# A nanobody against a Gfo/Idh/MocA family protein

The target, a Gfo/Idh/MocA family protein from Pseudomonadota, or possibly one domain of it: MTSDAVRIGVAGLGRAFMLMLPTFCADTRVRLVACAAPRAESRDAFEAEFGGTGYSDVEAMAADPEVEAIYVATPHQMHAEHVE

The starting binder, a 125-residue nanobody: QVQLQESGGGLVQAGGSLRLSCAASGRTDFIFQMGWFRQAPGKEREFVAAISAIRGNTKYVDSVKGRFTISRDNSKNTVYLEMNSLKPEDTAVYYCGASEEFISIDYFAATVDYWGQGTQVTVSS

The predicted pose of the binder on its target:
């Protein structure tokens, strides 16, 4: 089921991320595997809900080989970027 | 604007059970955690239980563990508190709280953004 899913790292755990939660939870073509956010308490919530690894900055998350694409969850920007 | 409406309070004898409900309405898209607090006369409001939206992770104050169960129906934006083996010490006004913070459940009590009006629970000995 999830072996073909795109492994997504989420940059930002604020309101833009929360708007996408129903979509992330319903879509079997994506799997959340990492997040980047400044507050450890938010990263802990992400790990408790989705598993994966929390990072304090996006560059560290982008270096994670499990992350295939990055979804930037900012108030005015809703897109995913491919990560090599 | 989020409105929270509690129901299900009442008078019960010690050892009895009650089920509280809290329905959220309005702009609920940003509500992540919901939970229950209680306030006995002359006391500070204290945390009782909380539940997260996605996995349903829960946290309880020690004095209610094993007796109270929090649950959540996201399709109805409603959280429940099933209270069993009630004691006179559980007598309080029970308040529903909700948080818009995406944050660990351990911090829920400090992050409540919205409060209900409260429902009275009275446990007679």
């Amino acid at each position: 089921m999830t072996s073909d899913a795109v492994r997504i790292g989420v940059a930002g755990l604020g309101r833009a991320f929360m708007l996408m939660l129903p979509t992330f939870c319903a879509d079997t073509r994506v799997r959340l595997v990492a997040c980047a956010a400044p507050r450890a308490e938010s990263r802990d919530a992400f790990e408790a809900e989705f598993g994966g690894t929390g990072y304090s900055d996006v560059e560290a998350m982008a270096a994670d080989p499990e992350v295939e694409a990055i979804y930037v969850a900012t108030p005015h920007q809703m897109h995913a970027e491919h990560v090599e | 604007q989020v409105q929270l409406q509690e129901s299900g309070g009442g008078l019960v004898q010690a050892g009895g059970s009650l089920r509280l409900s809290c329905a959220a309405s309005g702009r609920t898209d940003f509500i992540f955690q919901m939970g229950w607090f209680r306030q006995a006369p002359g006391k500070e409001r204290e945390f009782v239980a909380a539940i997260s939206a996605i996995r349903g992770n829960t946290k309880y104050v020690d004095s209610v563990k094993g007796r109270f169960t929090i649950s959540r129906d996201n399709s109805k934006n409603t959280v429940y508190l099933e209270m069993n083996s009630l004691k006179p010490e559980d007598t309080a006004v029970y308040y529903c709280g909700a948080s818009e913070e995406f944050i660990s459940i351990d911090y829920f009590a400090a992050t409540v953004d919205y409060w209900g009006q409260g429902t009275q629970v009275t446990v007679s000995s």

The site is mostly helical. The target offers a hydrophobic surface (Leu13, Phe17, Met18, Leu19, Leu21, Cys25, Phe46 and Phe50), the basic residues Arg15 and Arg39, and an acidic stretch of helix from Glu41 to Glu49. Numbering is sequential along each chain and follows no antibody scheme.

All structures and binding outcomes here are computed predictions, not measurements. Each variant is made from the incumbent, the best design so far, and compared with it. Substitutions always refer to the binder.

## The hydrophobic surface and its charged borders

Q: Binder Phe32 rests on target Glu49, and binder Tyr107 on target Glu41. Binder Phe102, in CDR3, sits among target Leu13, Phe17, Met18, Ala45 and Phe46, with a backbone hydrogen bond to Ser42. Is the F32T, F102L, Y107R variant predicted to lose affinity?

A: Yes, the predicted loss is large, and the starting design remains the incumbent. The variant cannot be placed reliably on the target. Lost aromatic packing is a likely cause, though no single substitution can be blamed.

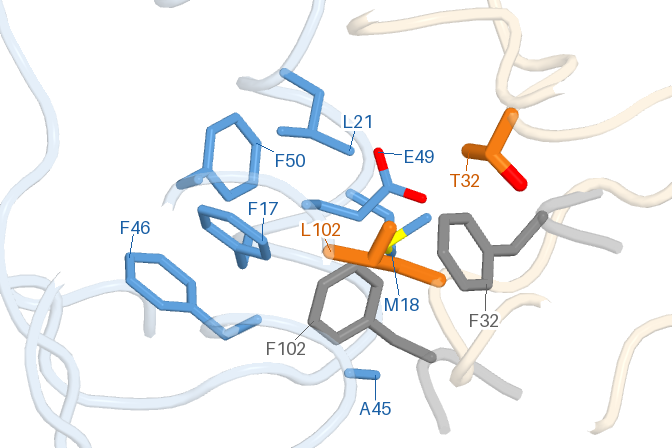
F102L and F32T beside target residues including Phe17, Met18, Phe46 and Glu49, with old side chains gray, new ones orange and target residues blue. These views use one predicted model apiece and draw its polar contacts as dashes; the text goes by what most predictions agree on, which may be fewer bonds.

Q: In the binder's CDR1, Arg27 has no steady partner and Phe30 lies against target Arg15, Met18 and Leu19. Its CDR2 Asn57 hydrogen-bonds to target Glu49. Judge the R27K, F30Y, N57S variant: does modelled binding drop?

A: Yes, it drops in the model. Binder Tyr30 and Ser57 keep their predecessors' partners and Lys27 has none, so the contacts do not explain the decline.

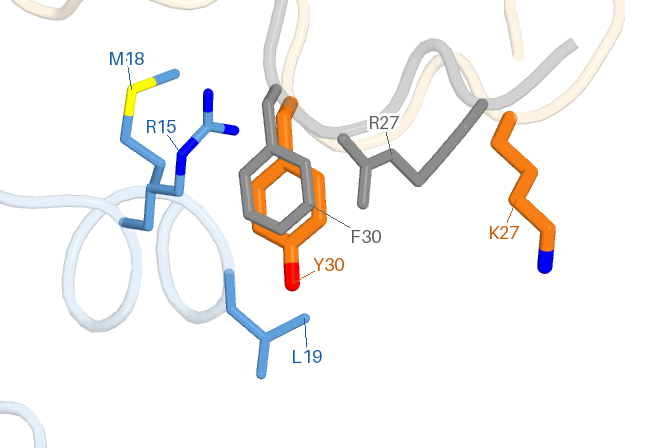
F30Y and R27K, with target Arg15, Met18 and Leu19.

Q: N57E alone replaces the binder amide that hydrogen-bonds to target Glu49. What is the expected affinity change?

A: A decrease is expected, and no dependable binding geometry emerges. The new carboxylate would sit near that of target Glu49, making repulsion a plausible cause.

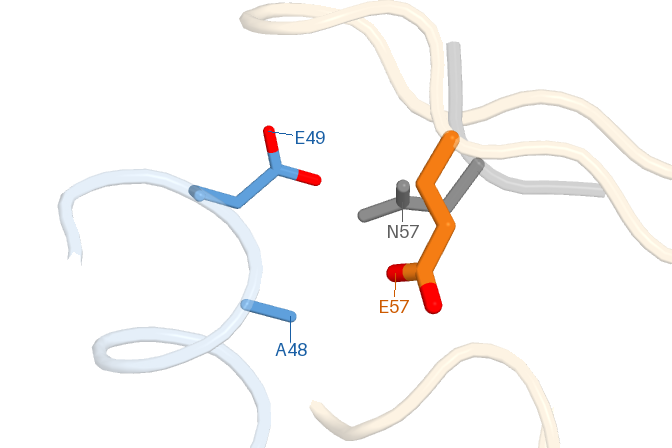
N57E beside target Ala48 and Glu49.

Q: F30D removes the binder ring that covers target Arg15, Met18 and Leu19. Would this variant be predicted to hold the target more firmly?

A: No, the predicted hold is less firm. Binder Asp30 forms a salt bridge with target Arg15 but gives up the packing. An ion pair, which must compete with water, apparently does not repay the lost nonpolar contact.

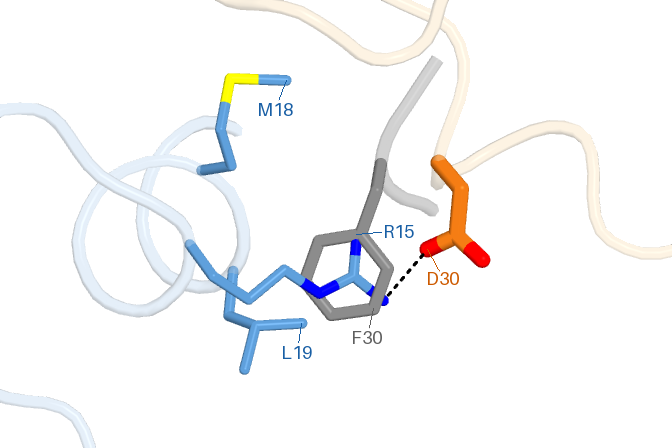
F30D beside target Arg15, Met18 and Leu19.

Q: Binder Ile31 only grazes target Met18, binder Phe102 nestles against the hydrophobic surface, and binder Ile103 leans on target Glu41. Does the I31V, F102I, I103W variant lose predicted affinity?

A: Yes, much predicted affinity is lost, and the binder's placement becomes uncertain. A branched isoleucine may fit poorly where a flat ring lay, but the bulky tryptophan or the valine could also contribute.

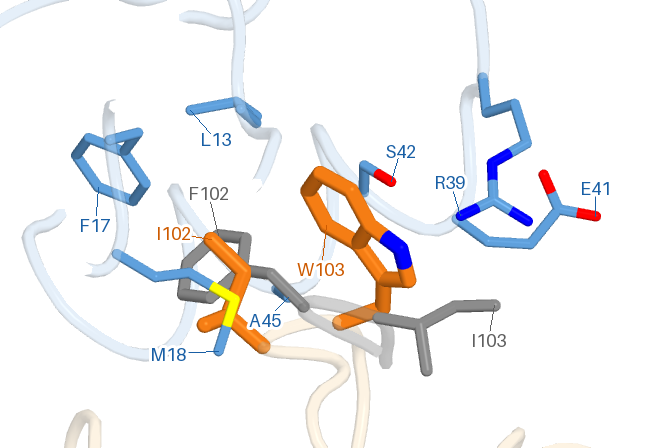
F102I and I103W laid onto the incumbent's pose, with target residues including Phe17, Met18, Arg39 and Glu41.

## The acidic helix

Q: Arg55, in the binder's CDR2, lies against target Glu49 and shares hydrogen bonds with it that involve the backbone of each. Judge the R55F variant: does computed binding drop?

A: Yes, computed binding drops, with no trustworthy pose to inspect. Phenylalanine offers neither a positive charge nor side-chain hydrogen bonds, which probably suit this acidic region.

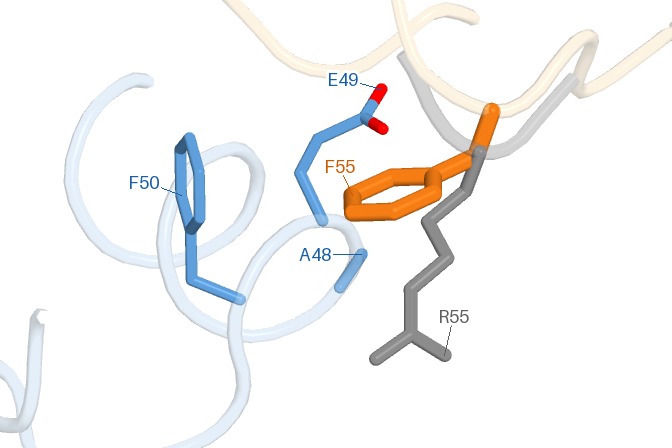
R55F beside target Ala48, Glu49 and Phe50.

Q: N57I puts a hydrocarbon side chain where binder Asn57 hydrogen-bonds to target Glu49. What is the expected affinity change?

A: An increase is expected, and N57I is carried forward in a new incumbent. Binder Ile57 loses the hydrogen bond and settles against target Ala48 and Glu49. Covering the alanine's methyl group and the glutamate's carbon stem seems to be worth more than the polar contact.

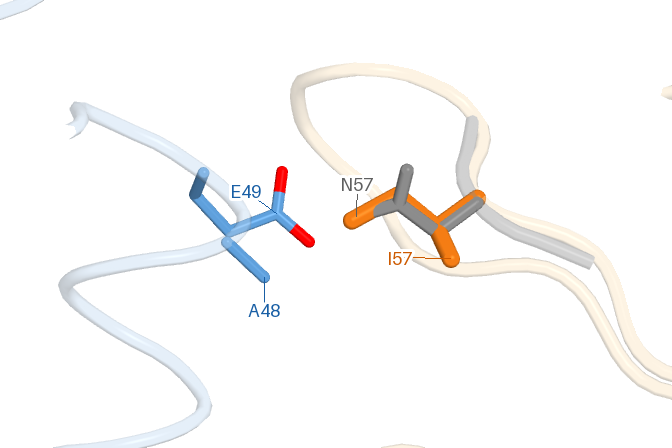
N57I beside target Ala48 and Glu49.

Q: Binder Ser52 and Arg55 both hydrogen-bond to target Glu49, while binder Ile103 touches target Glu41. With S52N, R55W and I103M, would the modelled binder hold on more firmly?

A: No, far less firmly in the model, which finds no convincing arrangement. Larger side chains in CDR2 may disrupt the bonding around target Glu49, although the effects of the three substitutions cannot be separated.

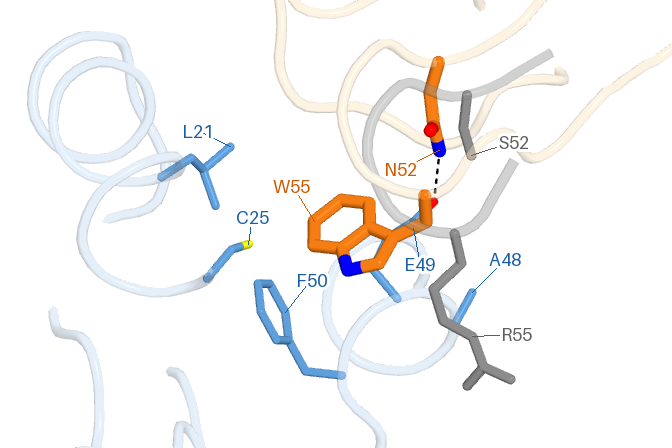
R55W and S52N, with target Leu21, Cys25, Ala48, Glu49 and Phe50.

Q: Ser104, in the binder's CDR3, makes a backbone-to-backbone hydrogen bond with target Glu41. Is the S104Y variant predicted to lose affinity?

A: No, predicted affinity is preserved, and the incumbent stays. The hydrogen bond survives, as it needs no particular side chain, and the ring adds contact with target Asp44, Ala45 and Ala48. Extra contact alone brings no clear gain.

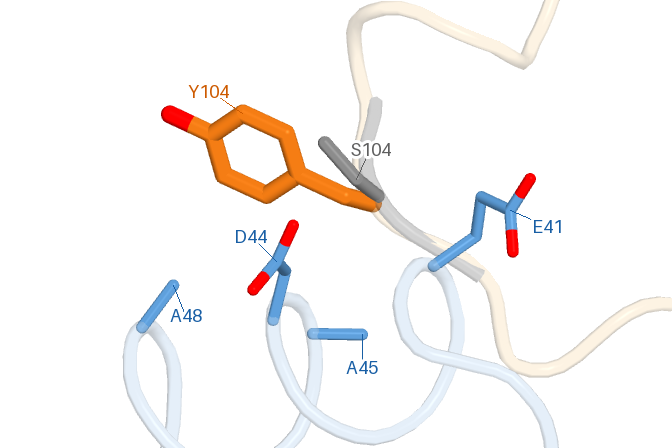
S104Y beside target Glu41, Asp44, Ala45 and Ala48.

## The CDR2 patch, target Arg15 and the periphery

Q: Binder Ile54, in CDR2, occupies a patch formed by target Leu21, Cys25, Glu49 and Phe50. Judge the I54V variant: does modelled binding drop?

A: No, it holds steady in the model, and the incumbent keeps Ile54. Valine reaches the same target residues, suggesting that this mostly nonpolar patch accepts a branched side chain one carbon smaller.

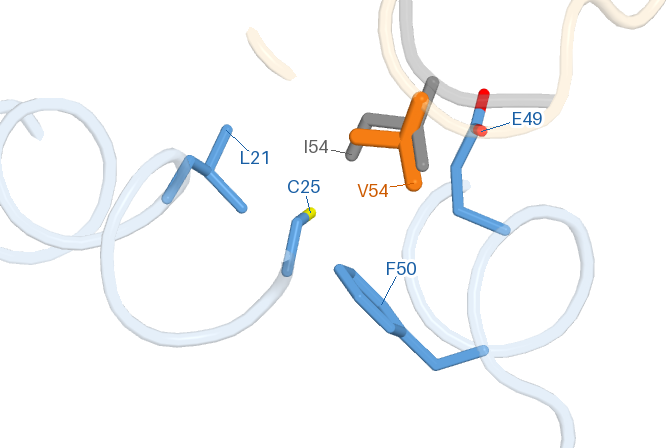
I54V beside target Leu21, Cys25, Glu49 and Phe50.

Q: Binder Glu100, in CDR3, forms a salt bridge with target Arg15. What is the expected affinity change for E100W?

A: Expected affinity decreases. Binder Trp100 lies against target Arg15, while binder Phe30 loses contact with that arginine and binder Phe102 gains contact with target Leu21. The rearranged packing probably cannot make up for the missing charge pair.

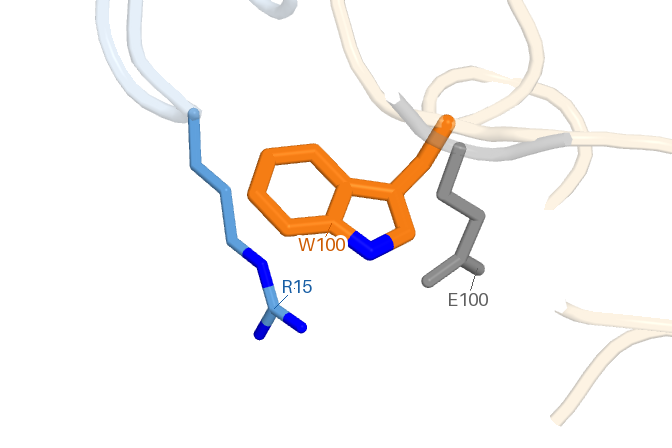
E100W beside target Arg15.

Q: Gln33, in the binder's CDR1, makes no lasting contact with the target. With Q33E, would the binder be expected to hold on more firmly?

A: No, the expected hold is about as firm as before, and the substitution is not kept. Binder Glu33 also lacks a steady target partner, which may be why the added charge matters little.

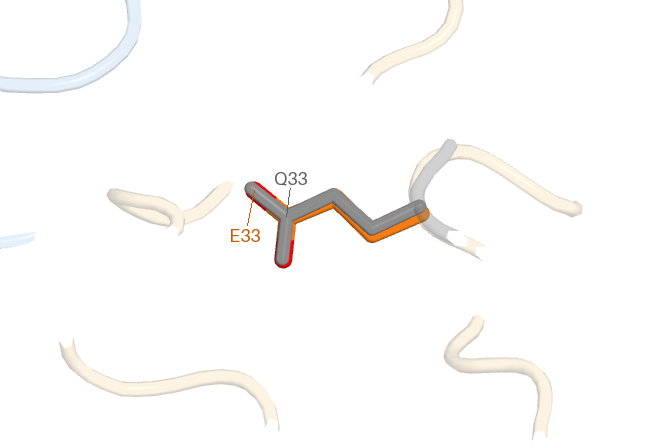
Q33E, with no target residue close enough to be drawn.

Q: Binder Ile54 sits in the patch around target Leu21 and Phe50, binder Ile57 on target Ala48 and Glu49, and binder Tyr107 on target Glu41. Does the I54Q, I57V, Y107P variant lose computed affinity?

A: Yes, the computed loss is large, and the complex is too uncertain to read contacts from. Glutamine brings polarity to a greasy patch, valine has less reach, and proline could distort CDR3. Any of these might contribute.

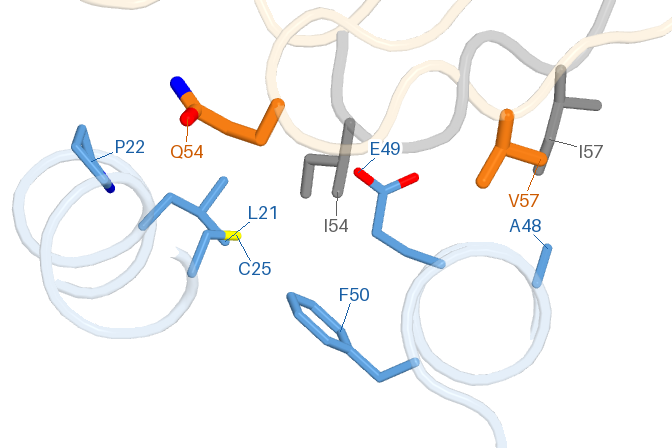
I54Q and I57V, with target residues including Leu21, Cys25, Ala48 and Glu49.

Q: I57H exchanges the binder side chain resting on target Ala48 and Glu49 for a polar ring. Judge this variant: does predicted binding drop?

A: Yes, predicted binding drops. Binder His57 touches target Ala48 and hydrogen-bonds to its backbone, but no longer covers Glu49. Again, nonpolar packing appears to serve this position better than a hydrogen bond.

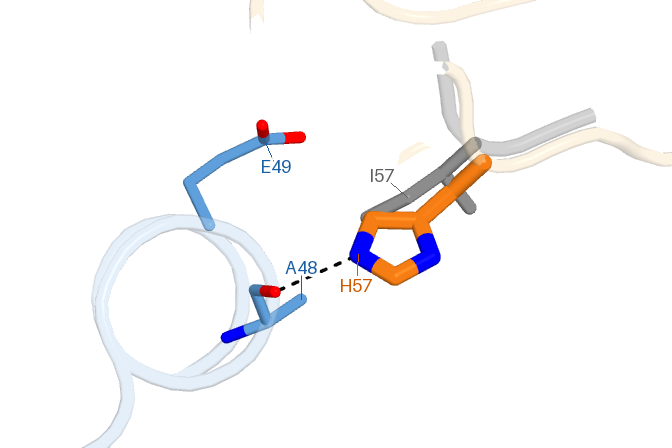
I57H beside target Ala48 and Glu49.

## Across the binding loops

Q: Binder Gln33 has no steady partner, binder Ile54 contacts target Leu21, Cys25, Glu49 and Phe50, and binder Ser104 bonds to the backbone of target Glu41. With Q33S, I54V and S104Y together, would the predicted hold be firmer?

A: Yes, it is predicted to be firmer, and all three join N57I in the new incumbent. Binder Ser33 still lacks a partner, Val54 keeps the same patch, and Tyr104 retains the backbone bond while reaching target Asp44, Ala45 and Ala48. Binder Phe32 also gains contact with target Leu21.

I54V and S104Y each change little alone, so the gain may come from Q33S, perhaps by shifting neighboring Phe32, or from the combination. No variant isolates Q33S.

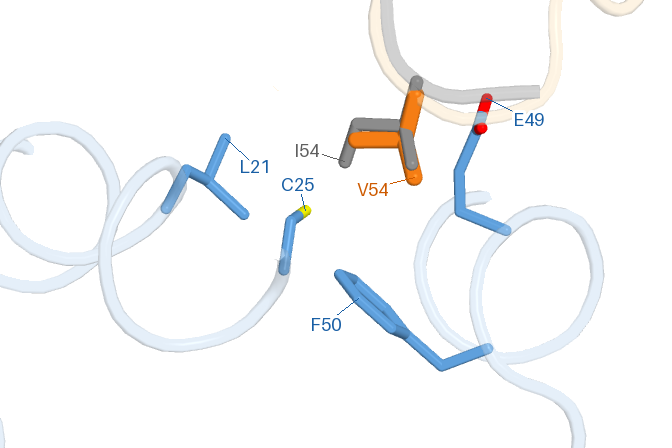
I54V beside target Leu21, Cys25, Glu49 and Phe50.

Q: Binder Phe30 now rests on target Arg15 and Leu19, binder Val54 sits in the patch around target Leu21, and binder Gly56 just brushes target Glu49. Is the F30I, V54T, G56T variant predicted to lose affinity?

A: Yes, predicted affinity falls steeply, with no well-defined bound position. Possible causes are the lost ring at position 30, a hydroxyl in the nonpolar patch at 54, and reduced backbone freedom at 56.

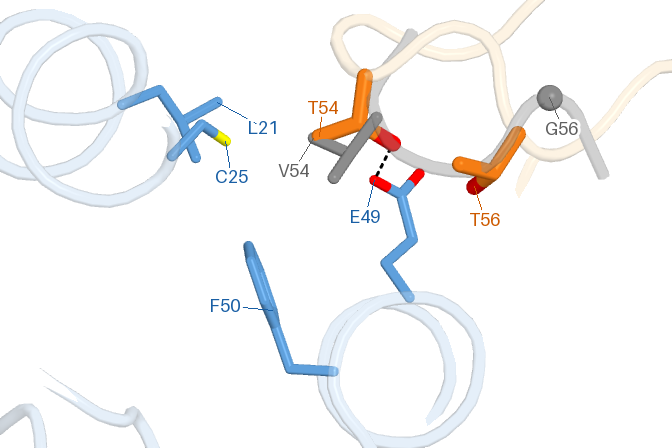
V54T and G56T, with target Leu21, Cys25, Glu49 and Phe50.

Q: Binder Phe102 still lies among target Leu13, Phe17, Met18, Ala45 and Phe46, its backbone bonded to Ser42. What is the expected affinity change for F102V alone?

A: A large decrease is expected, and the incumbent stays. The variant finds no reliable seat, probably because valine is too small to span this hydrophobic surface. This isolates position 102 and fits the large predicted losses in the variants containing F102L or F102I.

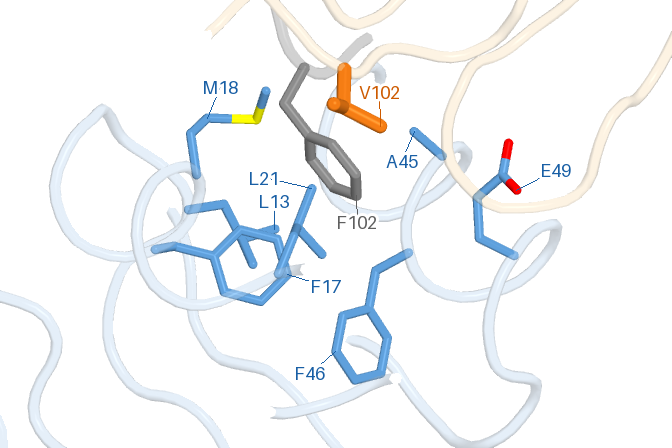
F102V laid onto the incumbent's pose, with target residues including Leu13, Phe17, Met18, Ala45 and Phe46.

## The whole interface

The best design overall carries Q33S, I54V, N57I and S104Y: QVQLQESGGGLVQAGGSLRLSCAASGRTDFIFSMGWFRQAPGKEREFVAAISAVRGITKYVDSVKGRFTISRDNSKNTVYLEMNSLKPEDTAVYYCGASEEFIYIDYFAATVDYWGQGTQVTVSS

It is predicted to bind far better than the starting design, with moderate confidence in the modelled interface.

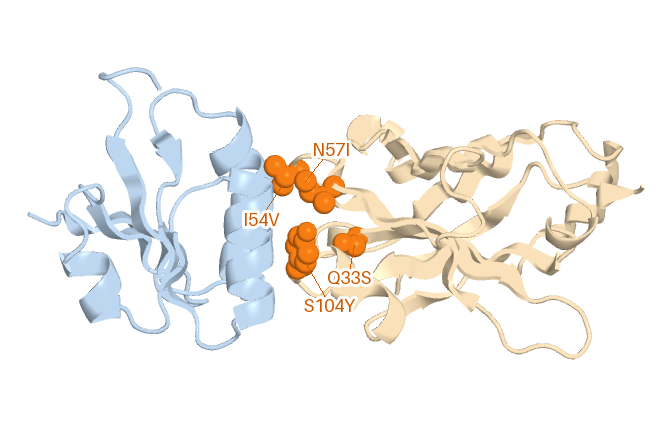
The whole final complex, with the target pale blue, the binder pale orange and side chains that differ from the start as orange spheres.

The predictions most clearly favor phenylalanine at binder position 102, against the surface around target Phe17 and Phe46. Near target Arg15, they favor a ring for packing at binder position 30 and an acid for the salt bridge at 100. Binder Glu101 pairs with target Arg39, but its contribution is untested.

Around target Glu49, the favored binder keeps hydrogen bonds from Ser52 and Arg55, with valine or isoleucine at 54 for the adjoining nonpolar patch. Isoleucine is the best residue tried at 57, although its earlier packing is not among the final model's contacts. Near target Glu41, binder Ile103, Tyr104 and Tyr107 line the helix, with Tyr104 favored only in combination with Q33S and I54V.

The predictions argue against smaller aliphatic residues at binder position 102, aspartate at 30, phenylalanine at 55, glutamate or histidine at 57, and tryptophan at 100. Overall, they favor keeping nonpolar target surface covered while preserving the charge pairs already in place.